A tyrosine stood out in the binding site of the target, a DUF6998 domain-containing protein, lying where a hydrophobic patch met an acidic loop. An 86-residue minibinder covered this site, mainly with its first and third helices and an acidic tail. Nothing was measured: the structures were predicted, and every binding outcome was inferred from them.

Target sequence: MSASEAYRQYQEAVAACKCIFARGGNVTGDYGEHLVKQLYGGELLPNSHKSADVRLGDGTLLQVKTRVNKTQLGGIRSWDFDYLIGIQLNDDAEVMLAVRVPVDVCRQIAGYASHDNKFVIHLNGVLLKTPGVENVTEEFRQCNP

Starting binder, the initial parent sequence: SFEEALRALRRIARTTLAALQQRRPTRNVRRARRAVRRALRILRVLPRVRSSERRARGMFIILRALRFGVRVLMYGDRADPDDDDN

Here is the predicted structure of the unmutated complex.
Amino acid sequence: MSASEAYRQYQEAVAACKCIFARGGNVTGDYGEHLVKQLYGGELLPNSHKSADVRLGDGTLLQVKTRVNKTQLGGIRSWDFDYLIGIQLNDDAEVMLAVRVPVDVCRQIAGYASHDNKFVIHLNGVLLKTPGVENVTEEFRQCNP
Amino acid sequence: SFEEALRALRRIARTTLAALQQRRPTRNVRRARRAVRRALRILRVLPRVRSSERRARGMFIILRALRFGVRVLMYGDRADPDDDDN
């Protein structure tokens, strides 16, 4: 089987899973958005809306960043959201750490990666000690036992 | 439907594993084989899982394993199982 055929079959697998992951984007991001909807509710925003991923019933906009085994969250390219939800999973898809960060705190602490023209946040001890950052790990664990 | 998704995933996982078994057993090939074999084990159990949350978790683990398998077939030892949102 060629590499291009393997890639097409993987895209078929993603499409087949739309019964659970309706967005059909990056699989880790899709799972993180699923976890956020389970805990907070709300609606997924369209893929064309790159600044926020979930809108809550009261209009609150969430940006969701999810990583497996790594602490560097994916890049932020705009600040048109109210909170960032950062989630670190392990290989068993268990939540190891999750945070909720107001956008104004994100703007203060994010590092700028000039190479990619994006802002980066790390899930680390400095973040957890920052005023305004809420550790929500246990809330996600109880919602996804 | 969920049953149709599982049939598709099983077929794709078997095809991906067969391709990986034809490659020289580098570190990433061995890691990908293990990940896809785990996905096949989950696929045997998942039809009996009734919890929507556990179905989603199982599906995520399967898809992540298949993505890594495909990336190893494409990129060899440059593939990183944790490289997903950067």

The first step was E53Q in binder helix 3, where the glutamate had hydrogen-bonded to target Q38. The short version for E53Q: likely better binding. The glutamine hydrogen-bonded instead to target Y31, H34 and N144 and rested against P145, a broader polar network that probably explained the gain. The change entered the parent sequence.

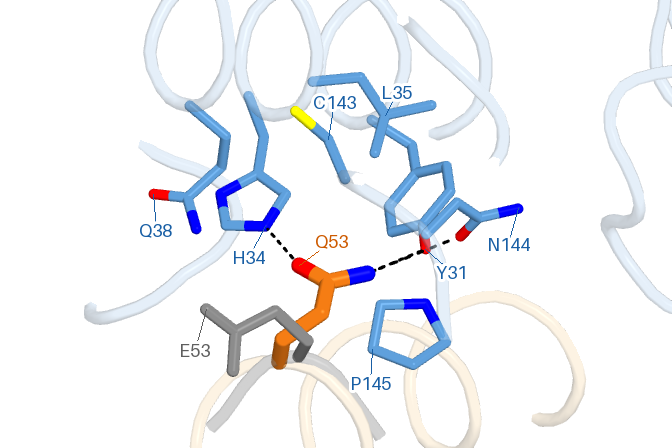
E53Q near target Y31, H34, Q38 and N144, with the old side chain gray, the new one orange and target residues blue. In every panel, a dashed line is a polar contact in that particular model; the description keeps to bonds found in a majority of the models.

D82W replaced a tail aspartate that hydrogen-bonded to target N69, touched K70 and lay near the like-charged D91. For predicted binding, the change was harmful. The tryptophan leaned on D91 and gave up N69 and K70. That loss apparently outweighed any relief of repulsion and the new hydrogen bonds from binder D84 and D85.

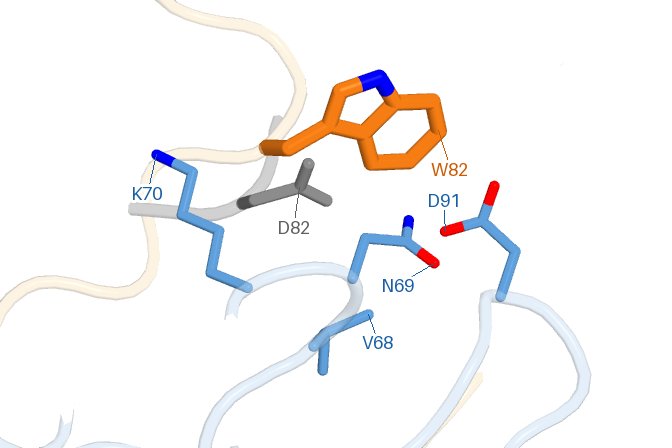
D82W with target N69, K70 and D91.

R54N shortened a helix 3 arginine that lay against the target's last residue, P145. In the prediction, this was detrimental to binding. The asparagine found no lasting contact, and binder Q53 also left P145, suggesting that the long arginine had helped hold the target's C-terminus.

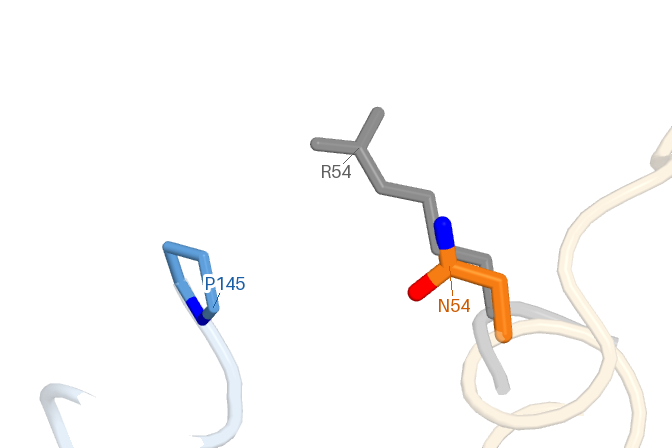
R54N beside target P145.

R64K altered a helix 3 arginine that touched target V68 and formed a salt bridge with D91. The change weakened modelled binding. Lysine kept the V68 contact but lost the bridge, and binder L63 came away from target V14. Positive charge alone seemed insufficient without arginine's reach and hydrogen-bonding geometry.

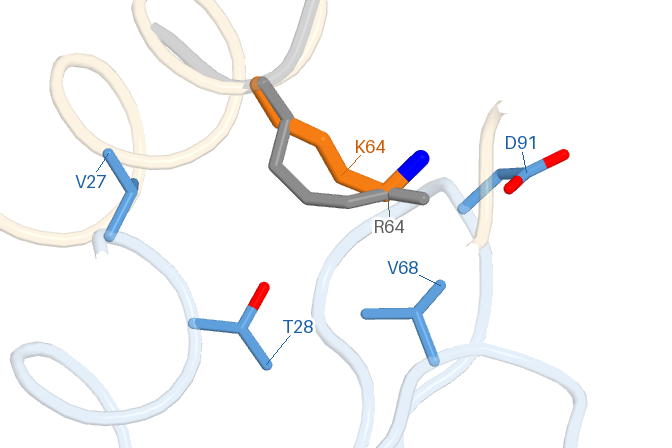
R64K with target V68 and D91.

D84E lengthened a tail aspartate that hydrogen-bonded to target T28, paired with R67 and bonded to N26 through its own backbone. In short, binding was likely unchanged. Glutamate held on to T28 alone, and the contacts did not explain why the losses were tolerated. The parent sequence kept D84.

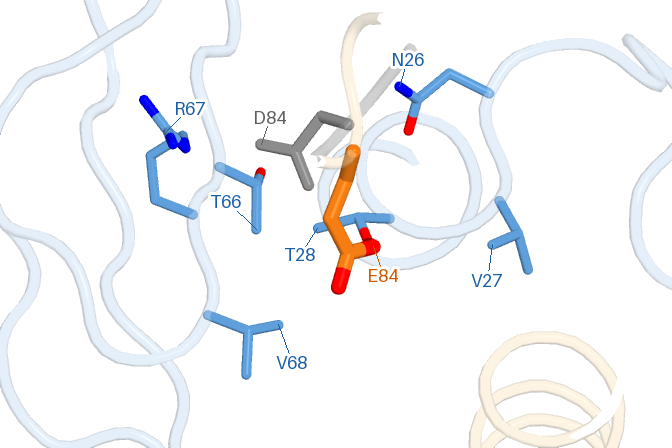
D84E among target N26, T28 and R67.

The next step, R11K, changed a helix 1 arginine that formed a salt bridge with target E12. For computed binding, it was inconsequential. The lysine made no persistent contact, so this bridge probably contributed little, as is common for ion pairs that compete with water. Arginine was retained.

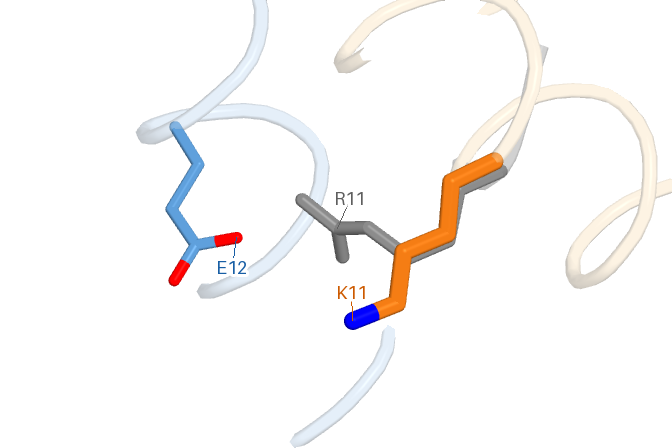
R11K opposite target E12.

F60Y added a hydroxyl to the helix 3 phenylalanine nestled among target F21, V27, T28, Y31, L89 and A93. It was predicted to be detrimental to binding. Tyrosine kept all those neighbours and hydrogen-bonded to T28, but the bond perhaps failed to repay the cost of placing a polar group in a largely hydrophobic pocket.

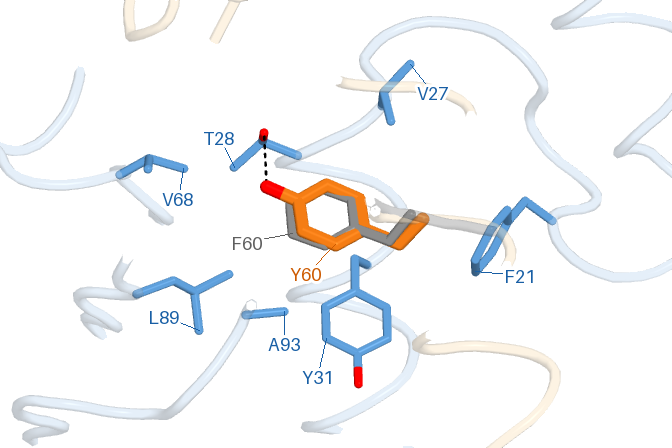
F60Y among target F21, T28, Y31 and L89.

A56I enlarged a helix 3 alanine that touched target I20 and H34. The change left expected binding as it was. Isoleucine also reached target F21 and Y31, so there seemed to be room for bulk but little reward for it. Alanine stayed.

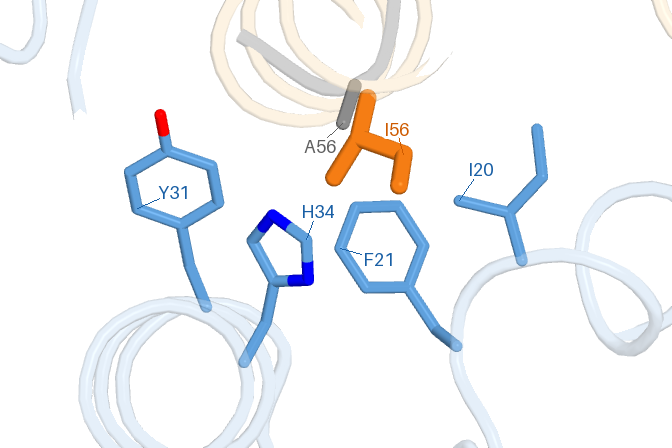
A56I with target I20, F21, Y31 and H34.

R57Y replaced a helix 3 arginine that lay along target Y31 and A93 and hydrogen-bonded to the backbone of D92 and N144. The short version: likely much worse binding. Tyrosine kept D92 and A93 but lost Y31 and N144. Binder R38 also lost its hydrogen bond to the target D91 backbone, while binder Q53 and I61 left target P145 and A93, respectively. The arginine probably organised this region by spanning the acidic loop and the C-terminus.

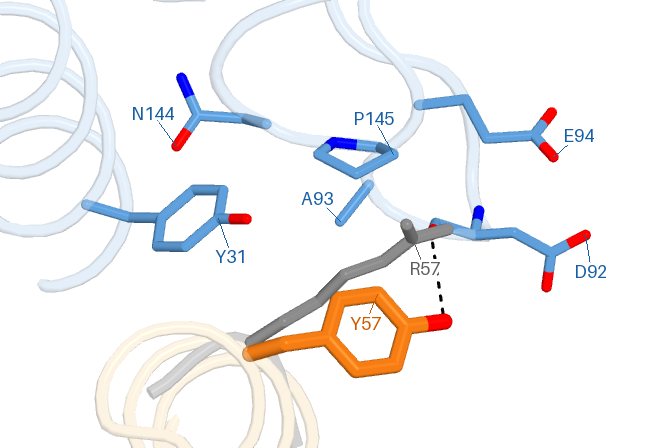
R57Y with target Y31, D92, A93 and N144.

F60W put a larger ring in place of the phenylalanine in the target pocket lined by F21, Y31 and L89. For predicted binding, it was very harmful. Tryptophan hydrogen-bonded to target T28 and reached V68, but lost F21. Together with F60Y, this suggested a pocket suited to a plain phenyl ring, where a hydrogen bond could not compensate for added size and polarity.

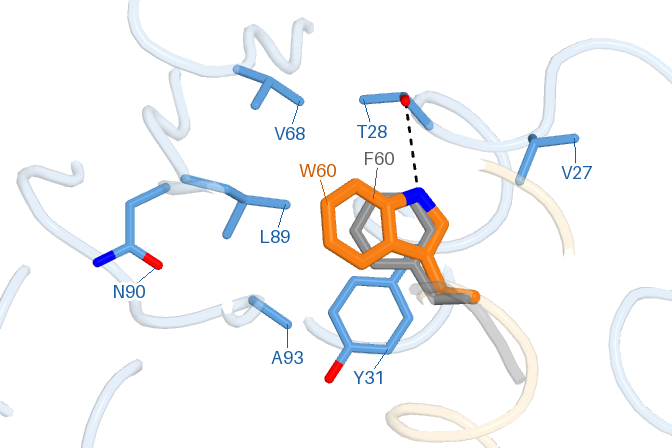
F60W among target T28, Y31, V68 and L89.

A5Q changed an alanine early in helix 1 that rested on target A16. In the model, the change was beneficial to binding. Glutamine kept that contact and added a hydrogen bond to the A16 backbone, the likely source of the gain, although binder A56 parted from target H34. A5Q joined E53Q in the parent sequence.

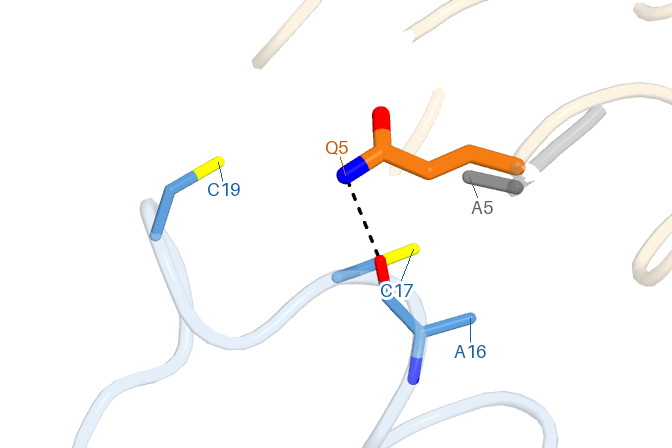
A5Q near target A16, C17 and C19.

D80A removed a tail carboxylate that formed a salt bridge with target K70. This weakened computed binding. Alanine had no stable partner, and binder A19 left target M1, though binder N86 picked up target G29. The bridge probably helped tether the tail.

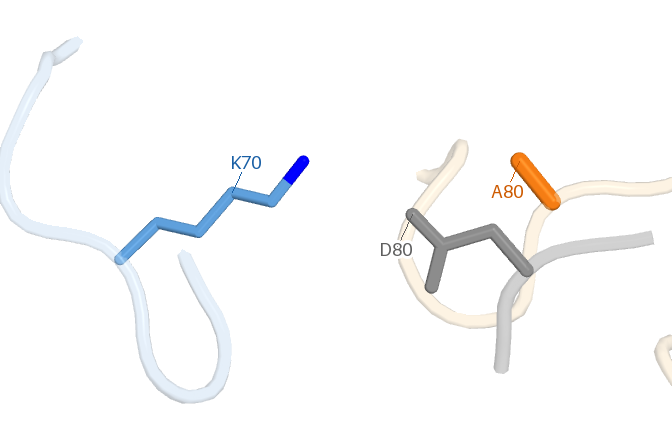
D80A beside target K70.

I12A trimmed a helix 1 isoleucine that sat against target Q9 and A13. In brief, binding was likely better. Alanine touched only Q9, but binder Q5, A8 and R11 gained contacts with target C17, A13 and Q9, respectively. The smaller side chain may have let helix 1 settle closer, even as binder Q53 and R57 lost hydrogen bonds to target N144 and binder M59 left target C17. The change was carried forward.

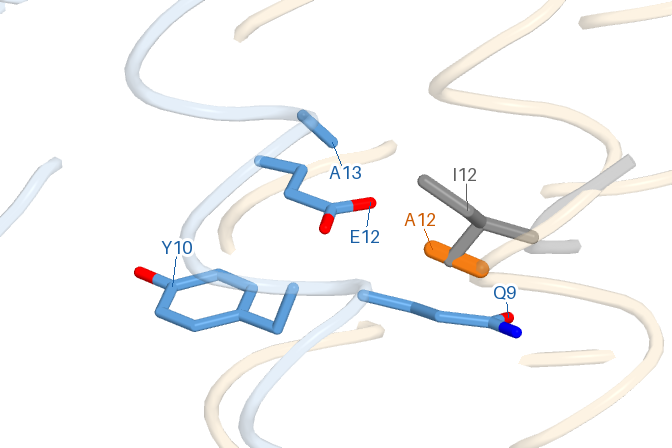
I12A with target Q9, E12 and A13.

Q53D returned an acid to a helix 3 position where the glutamine by then touched only target P145. For modelled binding, it was inconsequential. Aspartate merely grazed target Q38, C143 and P145. With the earlier hydrogen bonds already gone, there was presumably little to lose, and negative charge did not itself seem a liability. Glutamine was kept.

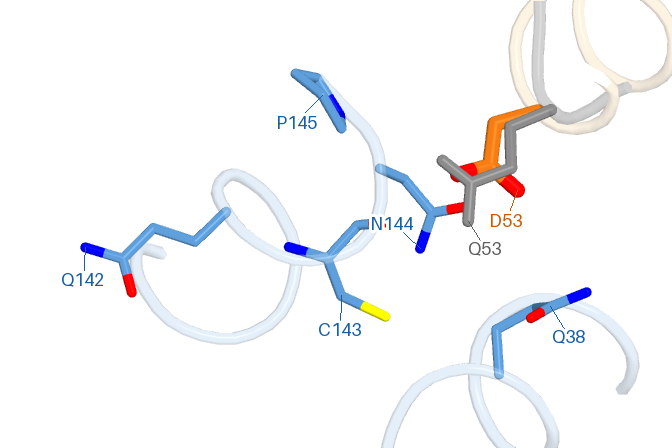
Q53D near target Q38, C143 and P145.

L73D put a charge late in helix 3, where leucine had touched target A3. The predicted effect on binding was neutral. Aspartate only brushed target S4 and A6. Elsewhere, binder R57, D84 and D85 gained contacts while helix 1 lost some with target M1. The position was probably peripheral, and leucine stayed.

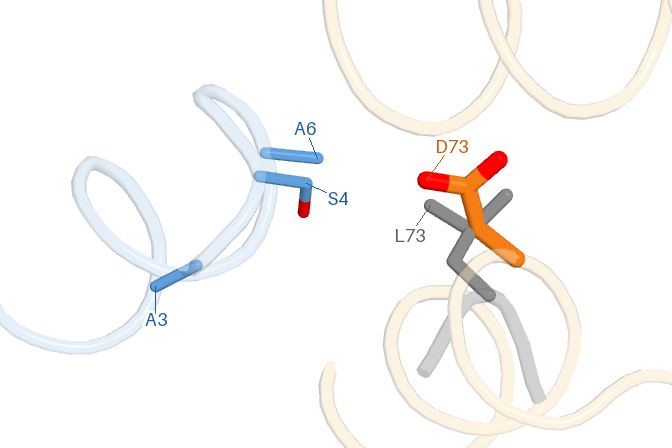
L73D near target A3, S4 and A6.

A19L enlarged a helix 1 alanine that lay against target M1. It left predicted binding unchanged. Leucine reached target S2 as well, but binder Q22 lost its hydrogen bond to the M1 backbone. Extra contact with a possibly mobile chain end seemed to offer little, and the change was not kept.

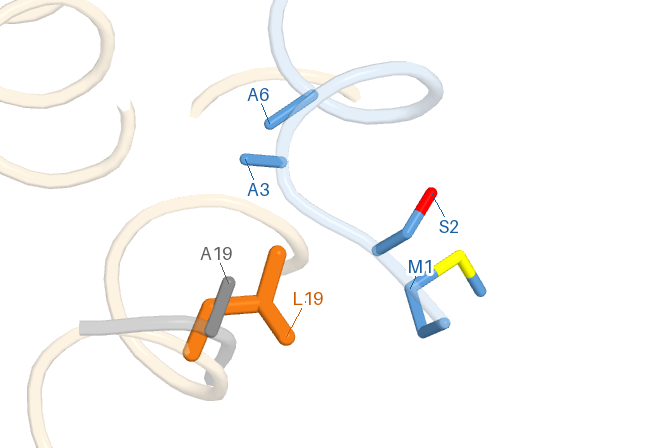
A19L beside target M1 and S2.

The best design of the series carried E53Q, A5Q and I12A. Its predicted binding was far better than that of the start, and its interface was modelled with confidence.

Final binder: SFEEQLRALRRAARTTLAALQQRRPTRNVRRARRAVRRALRILRVLPRVRSSQRRARGMFIILRALRFGVRVLMYGDRADPDDDDN

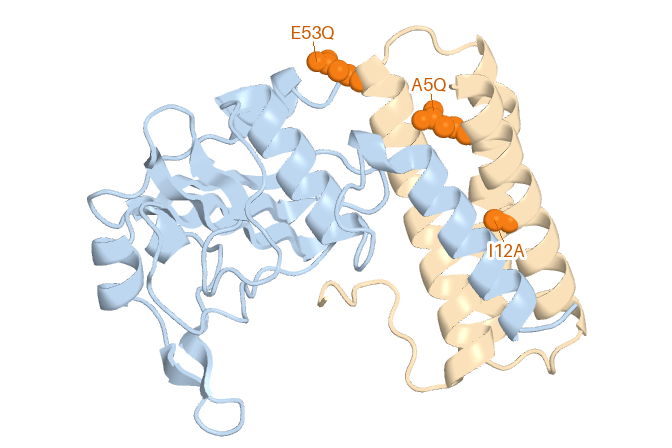
The whole final complex, with the target pale blue, the binder pale orange and the side chains that differ from the start as orange spheres.

The predictions favored a binder anchored by helix 3. That meant phenylalanine at 60 for the pocket around target Y31, and arginines at 54, 57 and 64 for the target's C-terminus and acidic loop. On helix 1 they favored a small residue at 12 and a glutamine at 5 able to reach the target backbone. In the tail they favored aspartates at 80 and 82, facing target N69 and K70. Glutamine was preferred to glutamate at binder position 53, though aspartate matched it in a later parent sequence, and positions 11, 19, 56, 73 and 84 tolerated the changes tried. What the predictions argued against was a larger or more polar ring at 60, loss of the aspartate at 80 or 82, and replacement of those helix 3 arginines, even by lysine at 64 and above all by tyrosine at 57.